# A minibinder against a RidA family protein

The starting design is a 64-residue minibinder whose three helices sit mainly against loops of its target, a RidA family protein.

Target sequence: MKKYASTMPFPFSRAVEANGFLFLSGQLSMNETGEPVKGSVEEQTHLVLQNVETTLKACGSSFEKIVRITVWLSDMAHFQAFNNAYRTRFPDGFPARTTVVSRLAFDLDVEMEVQALA

Starting design: MRDDYTPEQYLELMALAEFLIERAERGELKTARKNFGSQEAAAAFYRSSYRRLRRRYLRALAAQ

The predicted pose of the binder on its target:
Amino acid sequence: MKKYASTMPFPFSRAVEANGFLFLSGQLSMNETGEPVKGSVEEQTHLVLQNVETTLKACGSSFEKIVRITVWLSDMAHFQAFNNAYRTRFPDGFPARTTVVSRLAFDLDVEMEVQALA
Amino acid sequence: MRDDYTPEQYLELMALAEFLIERAERGELKTARKNFGSQEAAAAFYRSSYRRLRRRYLRALAAQ
């Protein structure tokens, strides 16, 4: 089992590798200094996906190796705007996905938990 | 606030909230004007976020 530390001084791993898979910590709409970014749902989705890609690259993986995403939306009314941004990042096919509605930390609207091949 | 974070995840989010409070108190949050209008308003928001996270943390511990 291999643990990848956060680039921020936070007490958690950004990803864990086990048995050929990576398990990423939940990714929120946050900028490079760890500040929540509260733009439109499309803007938050793009930033979350960029944060996912940055984390995967730091772990030696890539976006094409994503096998499953769990998506958390603050309200199902956001589903269409979320999907408009989301679909642009998977031109060659989508991973497995579950979408759940819940309030999120810092009143953000989008969070993703990602599993990928290492 | 998600009800299914683990206690460890709640502690992580609380640590982030504390970091953001400290940055706001130093006038250093890039997003404070856009999101809240001021560093002071940002600090107030993140203190409130911290309190909500702590309540959820305690519930998560009790559910173990």

The binder's N-terminal loop reaches strand residues Trp72, Glu111 and Glu113 of the target. Helix 1 runs past target Phe10, Pro11 and Phe12, the turn into helix 2 meets target Glu35, and helices 1 and 3 both touch target Phe106.

All structures and binding outcomes here are computed, and none has been measured. Each candidate carries replacements in the binder and is compared with the reference, the best design up to that point.

## Helices 1 and 3

What does leucine in place of Tyr10 do?

The model finds this candidate more likely to bind, and it becomes the reference. Neither side chain at this helix 1 position keeps steady contact with the target, so the contacts do not explain the gain.

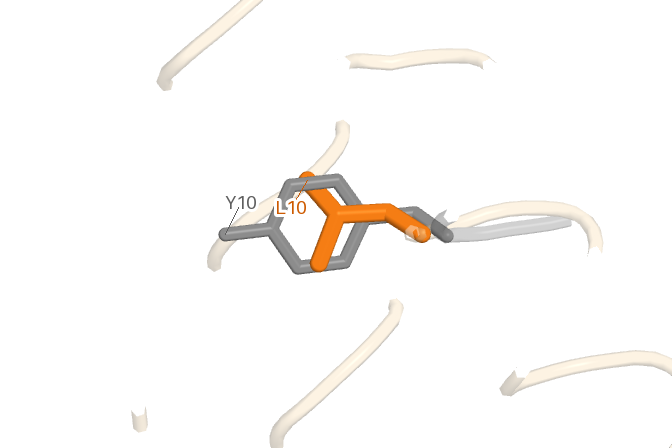
Leucine (orange) in place of Tyr10 (gray), with no target residue, blue in other close-ups, near enough to draw. In every panel, a dashed line is a polar contact in that particular model; the description keeps to bonds found in a majority of the models.

What follows from serine in place of Ala17 together with alanine in place of Tyr46?

Binding becomes far less likely by the model, and both replacements are dropped. In the reference, Ala17 rests against target Phe106, and Tyr46 against target Pro36 and Phe106. The candidate cannot be placed with confidence. Removing a ring and adding a hydroxyl probably spoils this nonpolar patch, though the two effects cannot be separated.

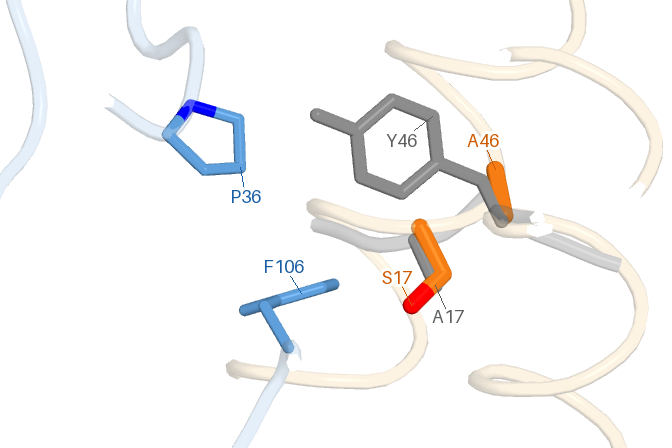
Alanine in place of Tyr46 and serine in place of Ala17, with target Pro36 and Phe106.

How does arginine in place of Ala15 fare?

By the model it is about as likely to bind, so the reference stays. Ala15 only grazes target Phe10 and Pro11, and arginine finds no lasting partner, which suggests little is lost or gained.

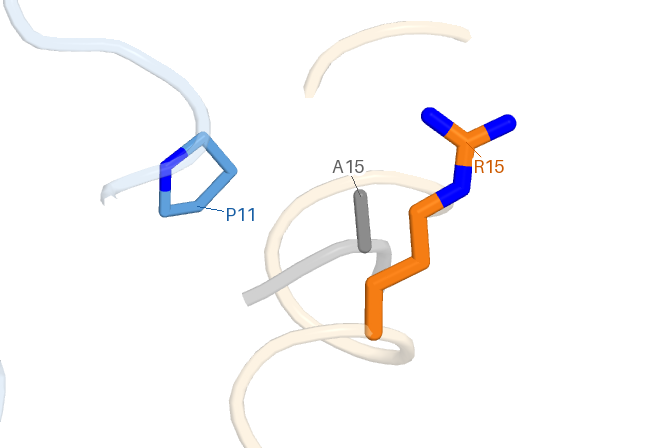
Arginine in place of Ala15, beside target Pro11.

What if helix 1 takes arginine in place of Leu16 and alanine in place of Arg23?

The predicted chance of binding is essentially unchanged, and neither is kept. Leu16 touches target Phe10, Met30 and Phe106; arginine keeps both rings and trades Met30 for target Phe12, perhaps using its hydrocarbon stem much like leucine. Alanine gives up Arg23's salt bridge with target Glu35 and hydrogen bond to the target Thr33 backbone. The replacements could each be neutral or could offset one another.

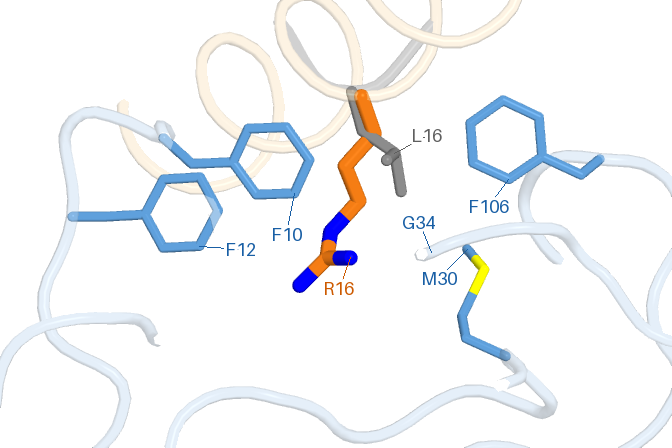
Arginine in place of Leu16, among target Phe10, Phe12, Met30 and Phe106.

## The N-terminal loop

What happens with glutamate in place of Arg2 and threonine in place of Tyr5?

This candidate is less likely to bind, by the model, and is set aside. Arg2 lies against target Trp72 and Leu104, pairs backbones with target Arg103, and forms salt bridges with target Glu111 and Glu113. Glutamate makes only a backbone hydrogen bond to target Ser102, and threonine loses Tyr5's hydrogen bond to target Glu111. A negative charge plausibly suits this acidic patch poorly, but either replacement could contribute.

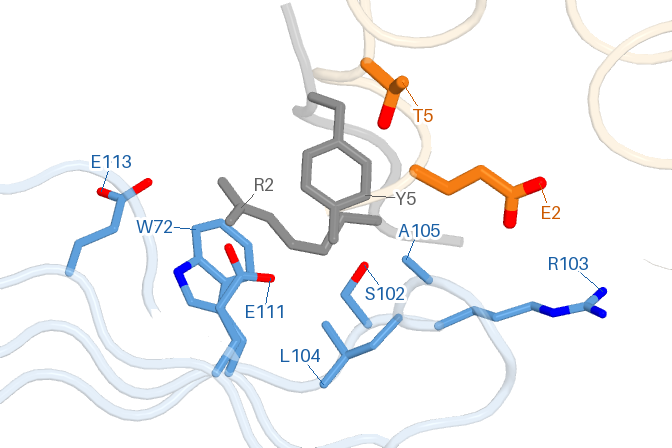
Glutamate in place of Arg2 and threonine in place of Tyr5, near target Trp72, Ser102, Glu111 and Glu113.

## Helix 1 and the turn into helix 2

How does the design respond to arginine in place of Phe19 with glutamate in place of Lys30?

The model rates it more likely to bind, and both carry forward. Phe19 touches target Met8 and Phe10, while arginine touches only the methionine. Position 30 retains its backbone hydrogen bond to target Glu35, although it now brings a like charge close.

Elsewhere, binder Tyr5 gains a hydrogen bond to the target Ala105 backbone, binder Arg23 settles against target Glu35, and target Phe10 contacts binder Glu12 instead of Leu16. These shifts may matter more than the local changes, and neither replacement can take sole credit.

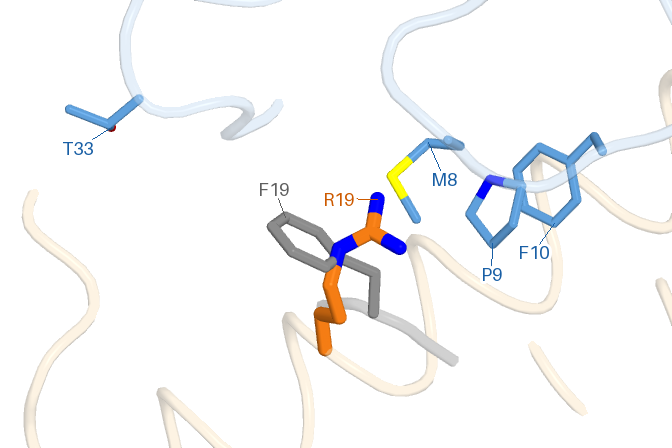
Arginine in place of Phe19, with target Met8, Pro9, Phe10 and Thr33.

What is the effect of tyrosine in place of Leu29?

The candidate is far less likely to bind in the model's view, so leucine stays. Leu29 leans on target Glu35 from the loop before helix 2, whereas tyrosine has no steady target contact. Binder Glu30 also loses its backbone hydrogen bond to that glutamate, and binder Leu13 leaves target Phe106. The larger ring may unseat the loop.

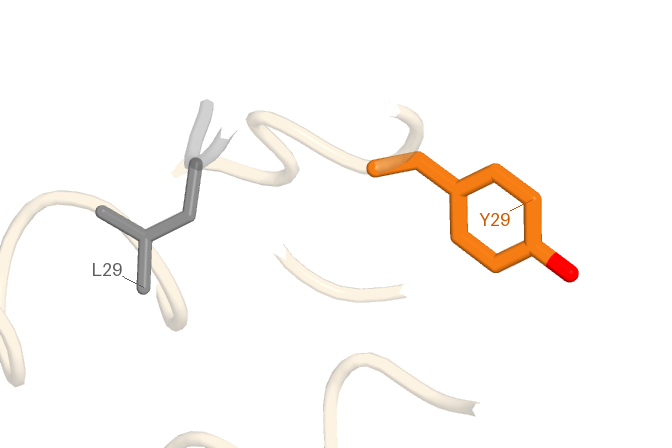
Tyrosine in place of Leu29, with the old binder laid onto the new pose and no target residue near enough to draw.

What comes of arginine in place of Gln9 and glutamate in place of Ala15?

Binding is predicted to be more likely, and this becomes the reference. Gln9 only brushes target Phe12 and Glu113. Arginine lies against target Gly26, hydrogen bonds to its backbone and forms a salt bridge with target Glu111. Position 15 shifts from target Phe10 to Pro11, while binder Tyr5, Glu12 and Leu13 lose packing against target Ala105, Phe10 and Phe106, respectively. Added positive charge at the acidic patch is a plausible cause, though arginine is not tested alone.

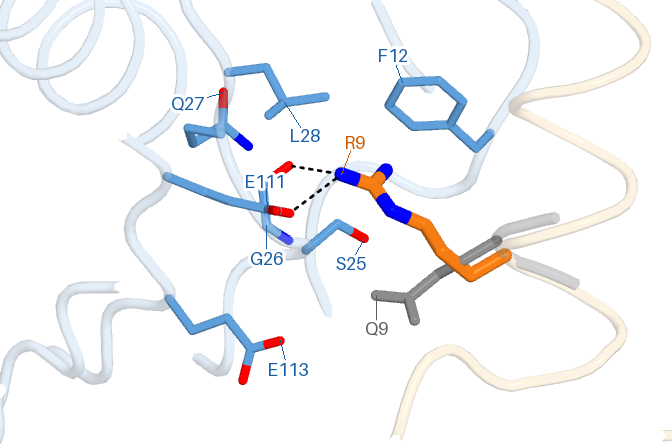
Arginine in place of Gln9, near target Phe12, Gly26, Glu111 and Glu113.

And arginine in place of Glu12, one turn along the helix?

By the model, this makes binding less likely, and Glu12 is retained. Both side chains lie against target Phe12, so the contacts leave the loss unexplained. Repulsion from the binder's own Arg9 is one possibility.

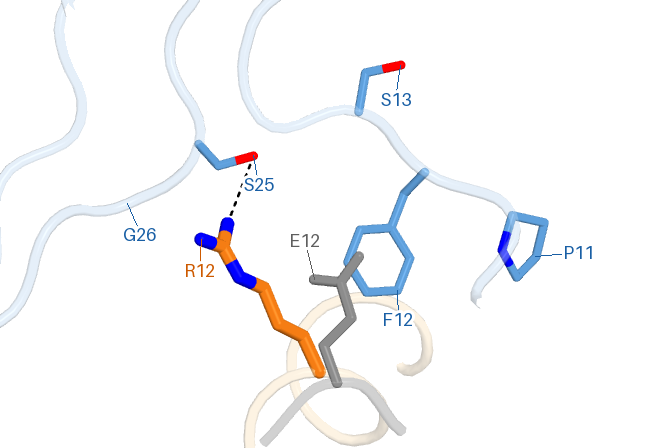
Arginine in place of Glu12, with target Pro11, Phe12 and Ser13.

Where do arginine in place of Leu20 and aspartate in place of Thr31 lead?

The model judges the pair far less likely to bind, and it is discarded. Leu20 sits against target Glu35 and Pro36, while Thr31 holds that glutamate through backbone and side-chain hydrogen bonds. No reliable pose emerges for the candidate. Arginine may fit the packed site poorly, and aspartate may repel the target glutamate.

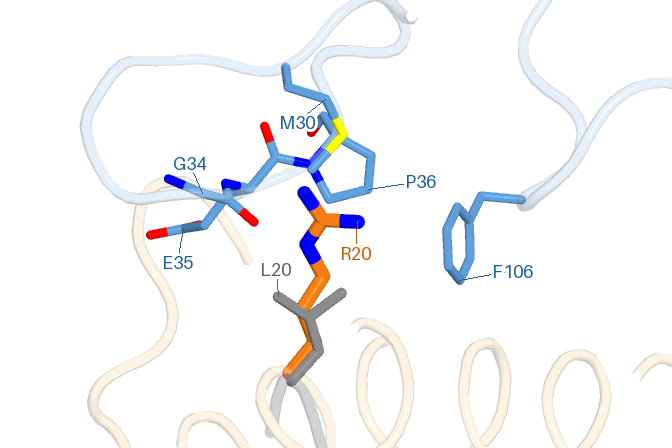
Arginine in place of Leu20, laid onto the earlier pose near target Met30, Glu35, Pro36 and Phe106.

## Around target Pro36 and Phe106

How does histidine in place of Tyr46 compare?

It is far less likely to bind, by the model, and tyrosine stays. Tyr46 spans target Pro36 and Phe106, but the smaller, more polar histidine reaches only the proline. This lone replacement suggests that reaching the phenylalanine matters.

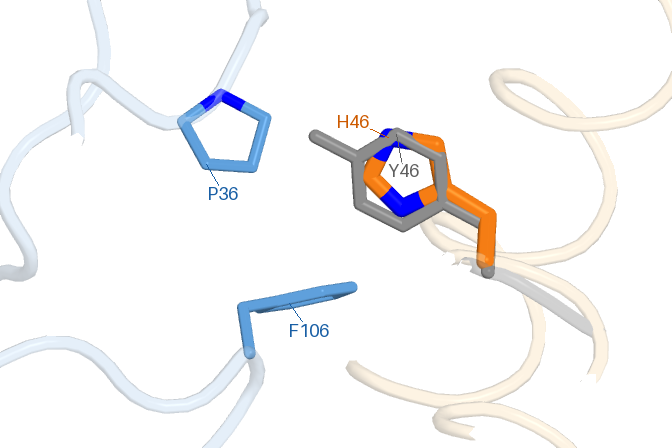
Histidine in place of Tyr46, beside target Pro36 and Phe106.

What does arginine in place of Leu16 do on its own in the present reference?

This time the model makes binding far less likely, and Leu16 remains. Leucine touches target Phe10, Met30 and Phe106, while the candidate has no dependable placement. Arginine was tolerated here earlier, but alongside alanine in place of Arg23. The helix now carries Arg9, Arg19 and Arg23, so crowded positive charge may account for the difference.

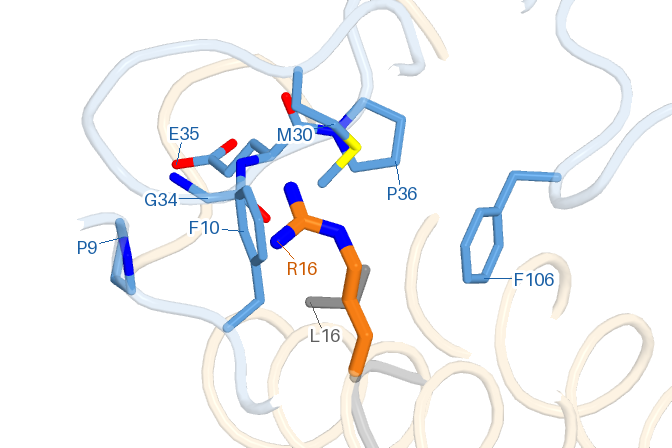
Arginine in place of Leu16, laid onto the earlier pose among target Phe10, Met30 and Phe106.

What about methionine in place of Tyr46?

The candidate is predicted to be less likely to bind and is not kept. Methionine still touches target Pro36 and Phe106, which may explain why it costs less than histidine. However, binder Leu16 loses target Met30 and binder Leu20 loses target Pro36, suggesting that a flexible chain supports the surrounding packing less well than a ring.

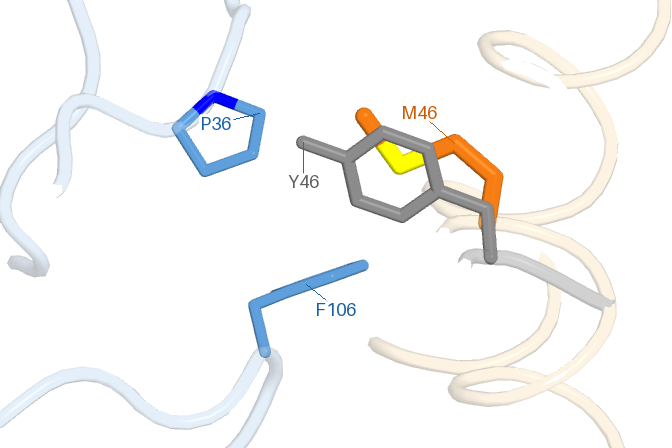
Methionine in place of Tyr46, with target Pro36 and Phe106.

What results from phenylalanine in place of both Tyr5 and Leu20?

Binding is less likely by the model, so the reference stands. Without its hydroxyl, position 5 leaves target Glu111 for target Arg103, Leu104 and Ala105. Binder Arg9 also loses target Gly26 and Glu111. Position 20 keeps target Glu35 and Pro36 and adds target Gly34 and Phe106, while binder Leu13, Lys34 and Asn35 gain contacts too. The lost polar network may outweigh these additions, though neither replacement is isolated.

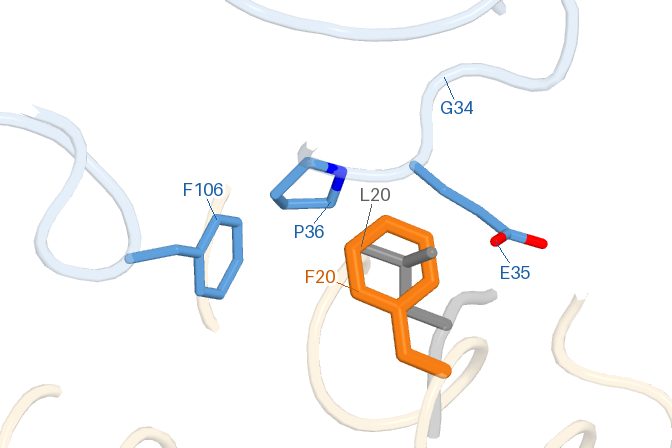
Phenylalanine in place of Leu20, with target Gly34, Glu35, Pro36 and Phe106.

How do asparagine in place of Leu20 and lysine in place of Glu30 fare?

The model finds this candidate far less likely to bind, and neither is adopted. In the reference, Leu20 covers target Glu35 and Pro36, and the Glu30 backbone bonds to that glutamate; the candidate's pose is uncertain. Lysine made the same bond in earlier designs, so the polar asparagine is the likelier cause, although this is unproven.

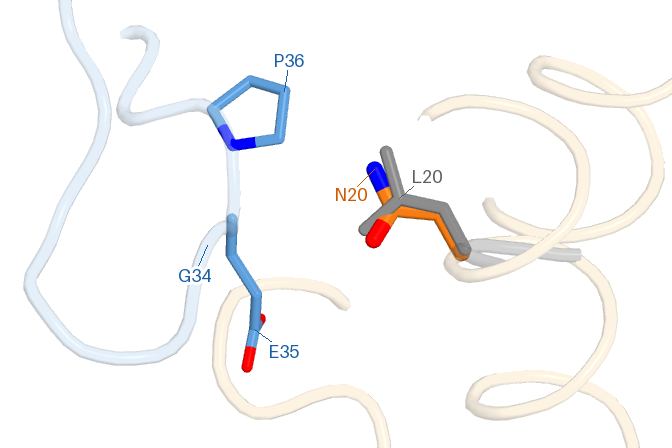
Asparagine in place of Leu20, laid onto the earlier pose beside target Gly34, Glu35 and Pro36.

What does serine in place of Arg52 change?

It leaves the design far less likely to bind, by the model, and Arg52 stays. This helix 3 arginine sits near the like charge of target Arg103 but forms a salt bridge with target Asp107. The candidate yields no trustworthy pose, suggesting that the bridge is worth more than relief from repulsion.

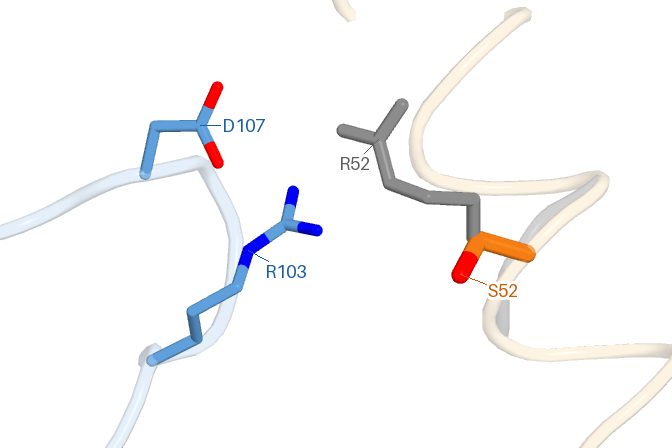
Serine in place of Arg52, laid onto the earlier pose near target Arg103 and Asp107.

## The whole interface

The best design carries arginine in place of Gln9, leucine in place of Tyr10, glutamate in place of Ala15, arginine in place of Phe19 and glutamate in place of Lys30. By the model, it is far more likely to bind than the start, and its interface is predicted with confidence.

Final design: MRDDYTPERLLELMELAERLIERAERGELETARKNFGSQEAAAAFYRSSYRRLRRRYLRALAAQ

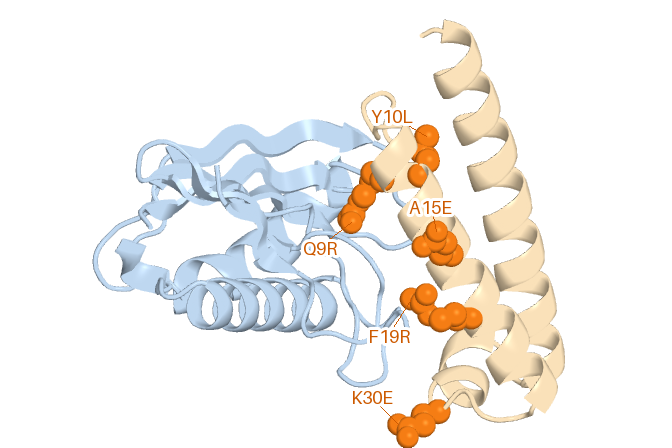
The final complex, with the target pale blue, the binder pale orange and side chains that differ from the start as orange spheres.

The predictions favor a nonpolar center around target Pro36 and Phe106, with tyrosine at binder position 46, leucines at 16 and 20, and probably a small residue at 17. At target Glu111 and Glu113 they favor positive charges and hydrogen bond donors, supplied by binder Arg2, Tyr5 and Arg9. They also favor binder Arg52 facing target Asp107, and binder Leu29 and Thr31 against target Glu35.

They disfavor smaller side chains at binder position 46, tyrosine at 29, serine at 52, and further arginine at 12 or 16 on an already arginine-rich helix. On the less direct evidence of paired replacements, they also disfavor polar or charged residues at 20, acids at 2 or 31, and trading the hydrogen bonds and salt bridge of Tyr5 and Arg9 for extra packing.